# Shaping a minibinder against a type I restriction endonuclease S subunit

The target is subunit S of a bacterial type I restriction endonuclease, possibly just one domain: MEWKALSEVFTLKNGYTPSKNKPEYWTDGDIPWFRMEDLRTNGNILSDAIQHAHKNGIKGKLFPANSIIMSTTATIGEHALVTVDYLSNQRFTNFTVKSDFCESLDIKFVFYYFFILAEKAKQSINTSSFPSVQMSELKRMGFPIPSLAEQSRIVTILDNFDALTHSLSEGLPREIKLRQQQYEYYRDLLFSFPKTETTV

The starting design is an 81-residue minibinder: MSIRERIESLLENLDTNPEAFKQLLKLLPEFQQRFDDDDDDDDDDDDDLSDDDREEKEEVSELLSNYFLKIVKYIFKHYLR

Predicted starting complex, target first:
């Protein structure tokens, strides 16, 4: 099994925030723009964001689908797989598998290994007023490249555990589902006529 | 010992009991199968999960979520070749 430096396997690039002072960067936007609230609300595999940027706010190309976002400032070590083309805010570093490795790596294997990398990143924090990951340390961390068969085996095991943890909340975030249930309860209580026992 | 207590004991002992993960893998499909058998699409008036069964499923789900990082670390330590 080969181990490669993170910077050999991934392109690393920080996200950014299109200027909030320019409404043309946001109005009628259809480009998902990810921030930590998206991970808290919608979990760690993301196909859309709460906020959307307009193409007028793009500094260049979108980050491609099947990249990993990981928080590298402030709340360090949270990560997600993003399954669509996207942008992310400046607290995230975006990790895109380099073309030389795209056929050697299963993106779900990458996603799961980032739990290990996130833990290591927390140990490499600068002690400044705004904690951030030491990027030189992060770039030198090892990333394993086992056979695709071994990657698939690990992914299958971990997918089974993930499915069990999310069985009641698949399709909706748990917090949103609970709030939906509360809303429906009070709506039915306040705005419905009393239920009659005369059912036919 | 309840199935939740059995799962928690196995999760707590992943690092010290060499059979814990294997036993966990055997136990969890049986747990999931119990709840899946109650979810039959052929009958719209079929029984919903009981309040006790729903609560137990949510407790196990939360337990697995709390130990998920430990599970990931275990898999990469022992299954990465």
């Amino acid at each position: 099994m080969e181990w490669k430096a993170l910077s050999e396997v991934f392109t690393l690039k920080n996200g950014y925030t299109p200027s909030k002072n320019k409404p043309e960067y946001w109005t009628d936007g259809d480009i998902p723009w990810f921030r930590m609230e998206d991970l808290r609300t919608n979990g760690n595999i993301l196909s859309d964001a709460i906020q959307h940027a307009h193409k007028n706010g793009i500094k260049g190309k979108l980050f491609p689908a099947n990249s990993i976002i990981m928080s590298t400032t402030a709340t360090i070590g949270e990560h997600a797989l993003v399954t669509v083309d996207y942008l992310s805010n400046q607290r995230f570093t975006n990790f895109t598998v380099k073309s030389d490795f795209c056929e050697s790596l299963d993106i779900k294997f990458v996603f799961y290994y980032f739990f290990i990398l996130a833990e290591k990143a927390k140990q490499s924090i600068n002690t400044s007023s705004f904690p951030s990951v030491q990027m030189s340390e992060l770039k030198r961390m090892g990333f394993p490249i086992p056979s695709l068969a071994e990657q698939s085996r690990i992914v299958t095991i971990l997918d089974n555990f993930d499915a069990l943890t999310h069985s009641l909340s698949e399709g909706l975030p748990r917090e949103i589902k609970l709030r939906q249930q509360q809303y429906e309860y009070y709506r039915d209580l306040l705005f419905s006529f009393p239920k009659t026992e005369t059912t036919v | 010992m309840s199935i939740r207590e059995r799962i928690e004991s196995l999760l707590e002992n992943l690092d010290t009991n060499p059979e814990a993960f294997k036993q966990l893998l055997k136990l969890l499909p049986e747990f999931q199968q119990r709840f899946d058998d109650d979810d039959d699409d052929d009958d719209d008036d079929d029984d919903d999960l009981s309040d006790d069964d729903r609560e137990e499923k949510e407790e196990v789900s939360e337990l697995l979520s709390n130990y998920f990082l430990k599970i990931v670390k275990y898999i990469f330590k022992h299954y990465l070749r």

The site is mostly helical. The binder's helix 2 lies against target Phe161 and Leu164, while helix 3 runs from target Leu168 to a hydrophobic cluster around Phe109, Tyr112 and Ile154. Below, Met1, Trp3 and all residues numbered above 100 belong to the target; the rest are the binder's.

Every structure and binding verdict here comes from computation, not experiment. Each variant is built on, and compared with, the best design so far, called the parent.

## The two contact helices and the tail

The first variant is p.Pro29Ala/p.Ser61Ala. Pro29 has no stable contact, while Ser61 hydrogen-bonds to the backbone of Leu164 and Thr165. The result is expected to be a stronger binder and becomes the parent. Ala29 meets Tyr183, and Ala61 rests on Leu168. Alanine suits both helices and nonpolar neighbours, so either change could contribute.

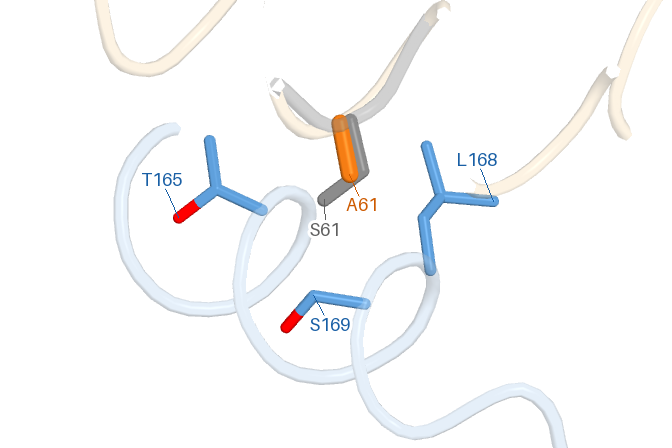
The p.Ser61Ala change, with the old binder overlaid on the new pose, shows the old side chain in gray, the new in orange, and target Thr165, Leu168 and Ser169 in blue. These views use one predicted model apiece and draw its polar contacts as dashes; the text goes by what most predictions agree on, which may be fewer bonds.

In p.Val72Trp/p.Phe76Met, the outgoing valine touches Phe115 and Leu158, and the phenylalanine touches Phe109, Tyr112, Tyr113, Ile116 and Ile154. A much weaker binder is expected. No reliable bound arrangement emerges, so contacts cannot explain why, though tryptophan may be too bulky here.

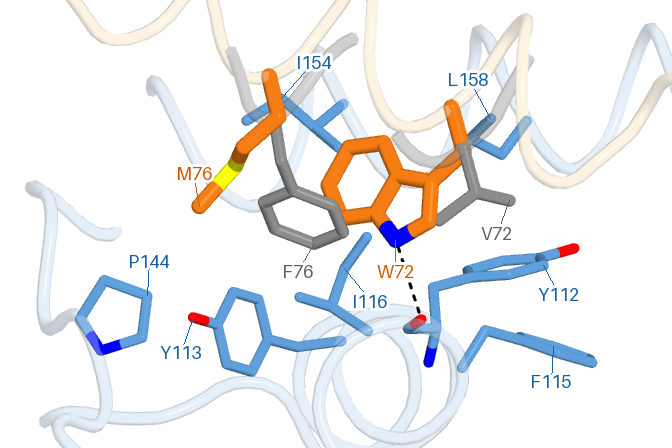
The p.Val72Trp/p.Phe76Met pair is shown near target Tyr112, Phe115, Ile116 and Leu158.

Next, p.Glu58Ser/p.Leu80Lys replaces a glutamate grazing Leu168 and a tail leucine nestled among Met1, Trp3, Phe109, Pro144, Pro146 and Ile154. This variant is expected to bind far more weakly. Ser58 still grazes Leu168, but Lys80 finds no lasting partner and the binder shifts. That oily pocket probably disfavors a charge.

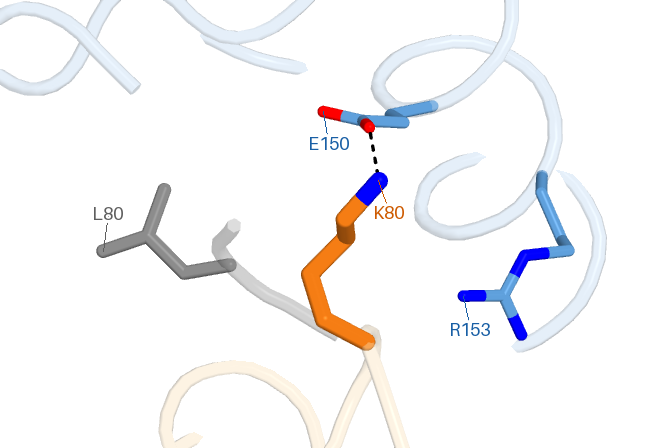
The p.Leu80Lys change appears with target Glu150 and Arg153, the old binder overlaid on the new pose.

Variant p.Tyr74Ala/p.Phe76Leu alters a tyrosine that brushes Phe193 and the phenylalanine in the hydrophobic cluster. It is expected to be a much weaker binder. Ala74 makes no regular contact, and Leu76 keeps only Tyr113 and Ile116. Leucine seems unable to fill the ring's space, although losing Tyr74 may also matter.

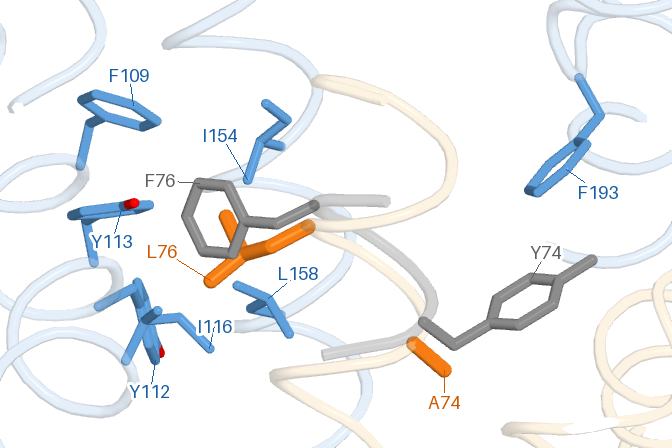
Target Phe109, Tyr112, Tyr113, Ile116 and Phe193 accompany p.Tyr74Ala/p.Phe76Leu.

## Around target Asp162 and Tyr183

With p.Asp39Glu/p.Phe68Lys, the changes fall on a loop aspartate skimming Ile176 and a ring lying against Tyr112, Phe115 and Asp162. The expectation is a stronger binder, and both changes carry forward. The binder repositions, with Glu39 free of the target. Lys68 keeps Phe115 and forms a salt bridge with Asp162, so its long stem and charged tip plausibly suit this partly oily, partly acidic spot.

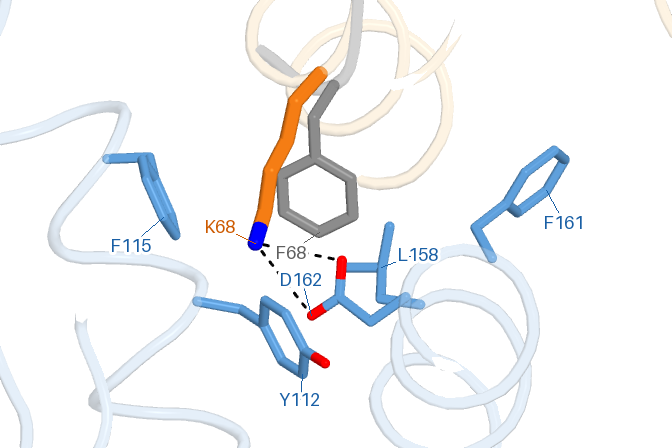
The p.Phe68Lys change is drawn beside target Tyr112, Phe115 and Asp162.

On helix 2, p.Gln32Leu/p.Asp36Val replaces a glutamine touching Leu164 and an aspartate without a consistent partner. This design is expected to be a stronger binder and takes over as parent. Leu32 adds Gln182, Tyr183 and Tyr186, while Val36 reaches Arg179 and Gln180. Together they appear to extend the binder's nonpolar face along this target helix.

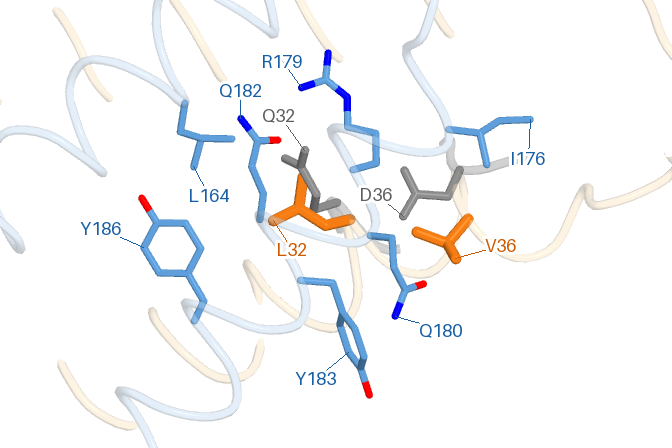
Target Leu164, Arg179, Gln180, Tyr183 and Tyr186 surround p.Gln32Leu/p.Asp36Val.

In p.Phe21Asn/p.Ile75Val, the original phenylalanine spans Phe161 and Phe193, and the isoleucine sits on Ile154, Ile157 and Leu158. Far weaker binding is expected. The binder moves and Asn21 loses Phe161, whereas Val75 retains its neighbours. That points to the lost aromatic ring as the likelier cause.

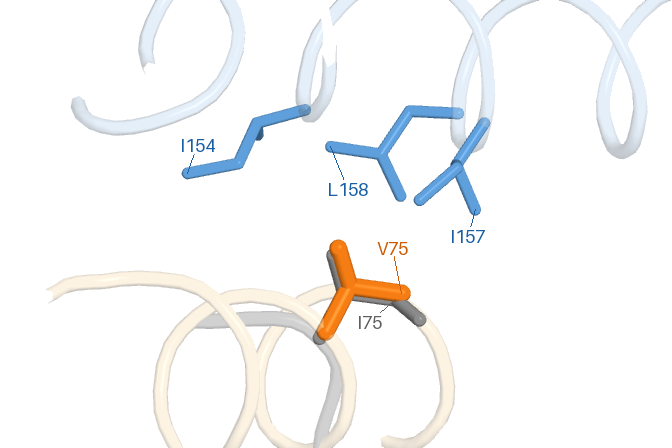
The p.Ile75Val change is shown against target Ile154, Ile157 and Leu158.

Then comes p.Leu32Tyr/p.Lys57Ile. Leu32 contacts Leu164, Gln182, Tyr183 and Tyr186; Lys57 touches Leu168 and forms a salt bridge with Glu175, though it sits near the similarly charged Arg179. The variant is expected to be a weaker binder. Tyr32 gives up Gln182 and Tyr186, and Ile57 keeps only Leu168. Poorer packing, the missing salt bridge or both could be responsible.

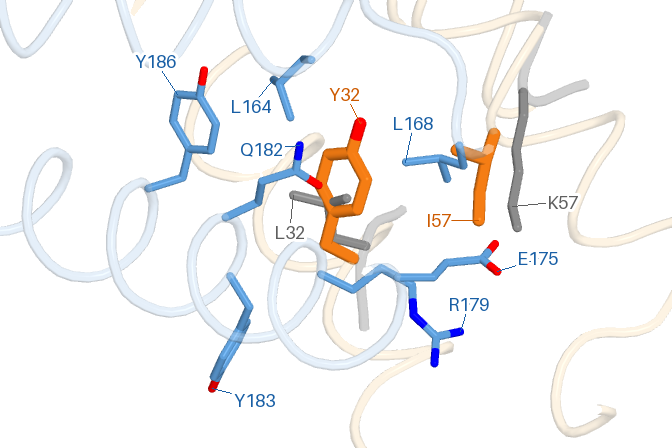
The p.Leu32Tyr/p.Lys57Ile pair appears with target Leu164, Leu168, Glu175, Tyr183 and Tyr186.

## The Phe161 surface and the rim

Variant p.Lys68Trp/p.Ile75Val/p.His78Arg changes the lysine on Phe115 and Asp162, the isoleucine on Ile154, Ile157 and Leu158, and a histidine with no settled contact. It is expected to be a stronger binder, and all three changes enter the parent. Trp68 covers Tyr112, Phe115, Leu158, Phe161 and Asp162, Val75 keeps the same partners, and Arg78 just reaches Phe193. The broad ring probably more than repays the lost salt bridge. Valine also looks tolerable at 75, which deepens the earlier suspicion of Asn21.

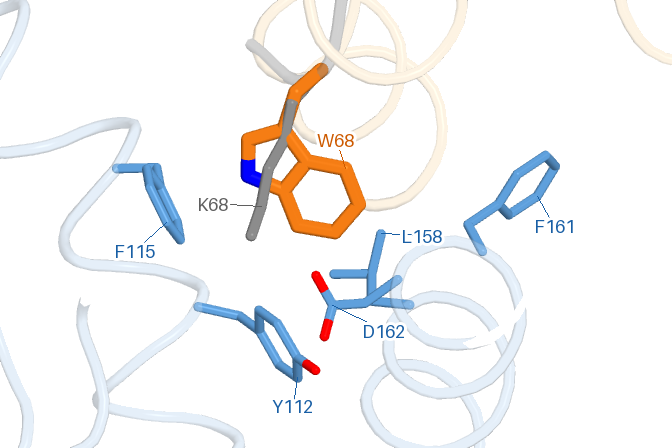
Target Tyr112, Phe115, Leu158, Phe161 and Asp162 frame p.Lys68Trp.

For p.Gln33Lys/p.Glu39Met/p.Arg81Gln, Gln33 starts on Tyr183, Glu39 is unengaged, and Arg81 lightly touches Met1, Pro146 and Glu150. Expected binding is about the same, so the parent stays. Lys33 keeps Tyr183, Met39 picks up Ile176, and Gln81 has no persistent contact. These edge positions seem to matter little.

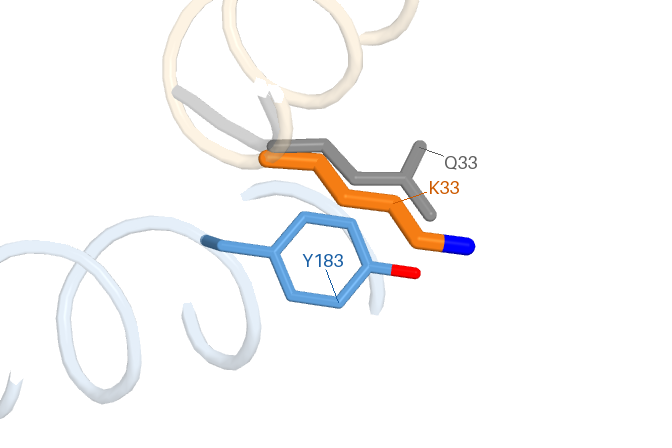
The p.Gln33Lys change is shown next to target Tyr183.

The pair p.Pro18Asp/p.Arg81Gln changes a loop proline that stays clear of the target, along with the same loosely attached arginine. A comparable binder is expected, and neither change is kept. Asp18 meets Phe193, Gln81 skims Met1 and Glu150, and Arg78 hydrogen-bonds to the Pro194 backbone. These added contacts bring no evident benefit, perhaps because they involve flexible loops.

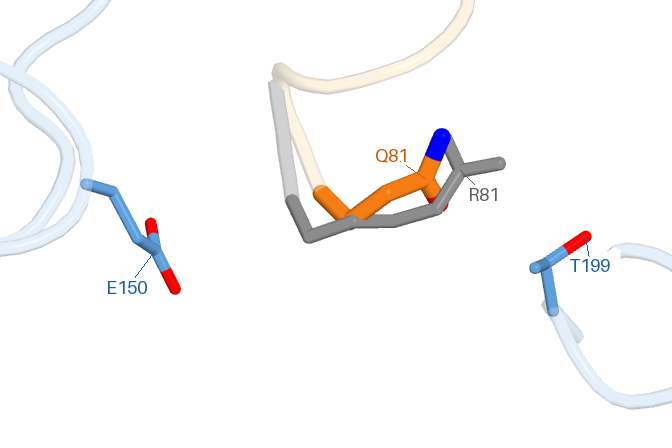
The p.Arg81Gln change appears with target Glu150 and Thr199.

In p.Leu28Tyr/p.Ser65Gln, the leucine lies among Phe161, Leu164 and Tyr186, and the serine scarcely reaches Thr165. This one is expected to be a far weaker binder. Gln65 settles on Thr165, but Tyr28 loses Tyr186, and binder Lys22 and Phe35 leave Leu190 and Arg179, respectively. The larger ring may disturb the seating of helix 2, though the two changes cannot be separated.

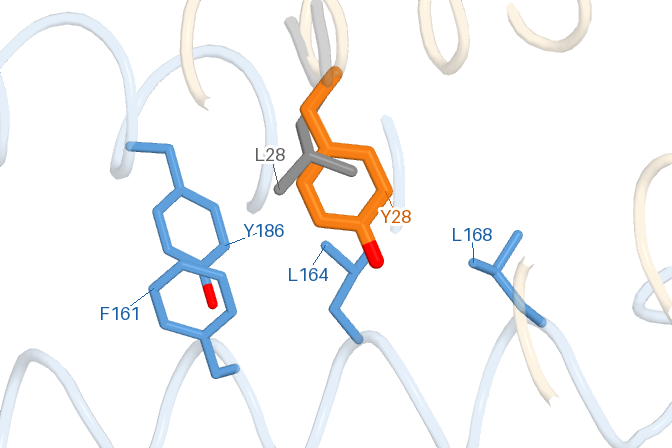
Target Phe161, Leu164, Leu168 and Tyr186 are drawn around p.Leu28Tyr.

## From target Leu168 to the Tyr112 cluster

Variant p.Lys57Tyr/p.Phe76Val replaces the lysine on Leu168, near Arg179, and the ring in the hydrophobic cluster. It is expected to be a weaker binder. Tyr57 gains Ser167, Leu172, Pro173 and a hydrogen bond to Gln182, while Val76 holds only Tyr113 and Ile116. Losses in the cluster likely outweigh whatever the tyrosine adds.

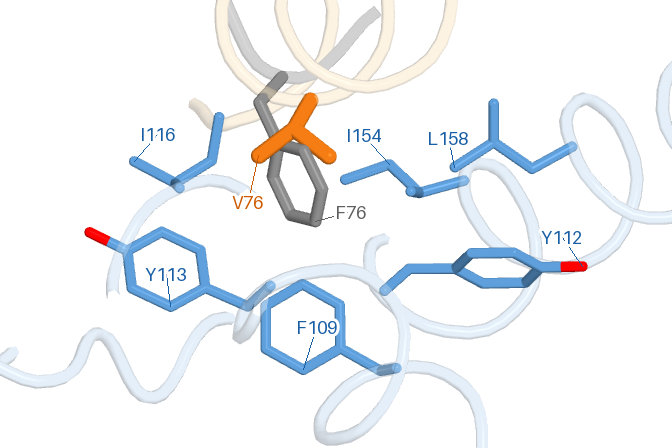
The p.Phe76Val change is shown among target Phe109, Tyr112, Tyr113, Ile116 and Ile154.

With p.Leu24Phe/p.Gln33Glu, the old residues graze Phe161 and lean on Tyr183, respectively. The variant is expected to bind about as well as the parent, which is retained. Glu33 stays on Tyr183, and Phe24 engages Phe161 as Leu28 loses it, possibly an even trade. Position 33 appears to accept either charge.

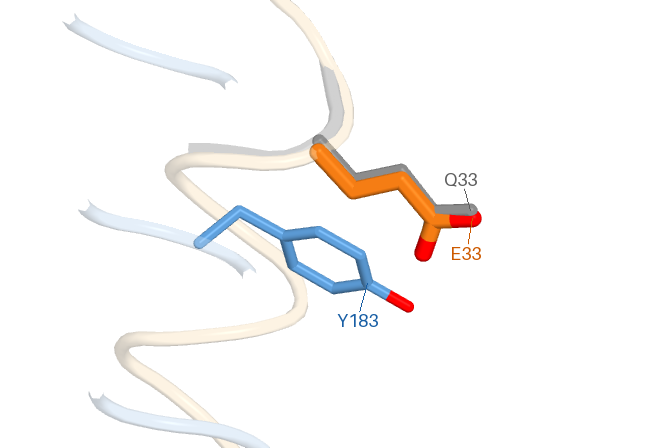
Target Tyr183 is drawn beside p.Gln33Glu.

In p.Leu49Glu/p.Phe76Gly, a loop leucine away from the interface changes along with the cluster's phenylalanine. A much weaker binder is expected. Neither new residue holds on to the target, and Leu80 trades Trp3 for Tyr113. Glycine presumably leaves the pocket empty and may also loosen helix 3.

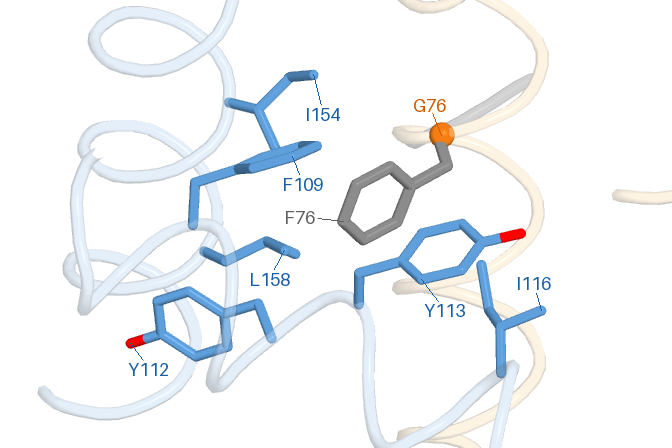
The p.Phe76Gly change appears with target Phe109, Tyr112, Tyr113, Ile116 and Ile154.

Variant p.Leu28Ile/p.Trp68Ser alters the leucine on Phe161, Leu164 and Tyr186 and the tryptophan stretching from Tyr112 to Asp162. It is expected to be a far weaker binder. Ile28 retains only Leu164, Ser68 loses touch, and the binder shifts. Serine is probably too short for a space that phenylalanine, lysine and tryptophan all span, and isoleucine's branching may add to the cost.

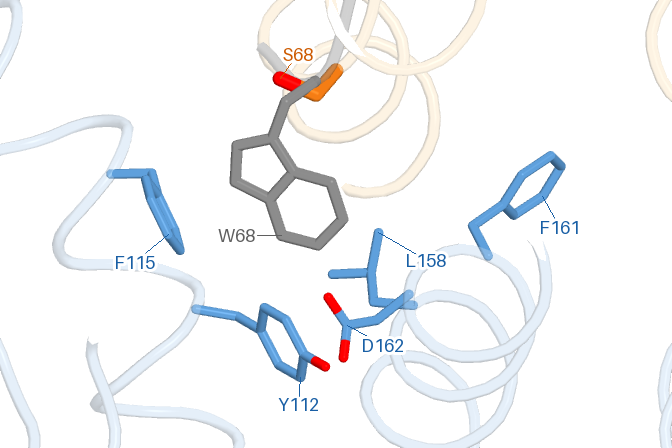
The p.Trp68Ser change is shown with target Tyr112, Phe115, Leu158, Phe161 and Asp162.

## The whole interface

The best design carries p.Pro29Ala/p.Gln32Leu/p.Asp36Val/p.Asp39Glu/p.Ser61Ala/p.Phe68Trp/p.Ile75Val/p.His78Arg. Its interface is confidently modelled, and it is expected to be a much stronger binder than the starting design.

Its sequence is: MSIRERIESLLENLDTNPEAFKQLLKLLAEFLQRFVDDEDDDDDDDDDLSDDDREEKEEVAELLSNYWLKIVKYVFKRYLR

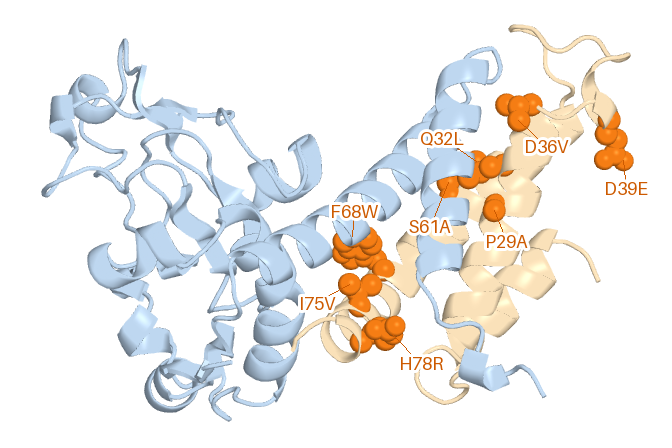
The final complex shows the target in pale blue and the binder in pale orange, with side chains that differ from the start as orange spheres.

The predictions favor a continuous hydrophobic face across both contact helices. On helix 3 and the tail, that means phenylalanine at 76 for the Tyr112 cluster, leucine at 80 for the pocket by Trp3, and a far-reaching side chain at 68, with tryptophan in the best combination. On helix 2, they favor an aromatic ring at 21, leucines at 28 and 32, and valine at 36. Small alanines suit 29 and 61, while 18, 33, 39 and 81 look permissive.

The predictions argue against shrinking 76, putting a small polar residue at 21 or 68, charging 80, or adding bulk at 28, 32 or 72. Because every variant combines changes, these single-position preferences remain inferences.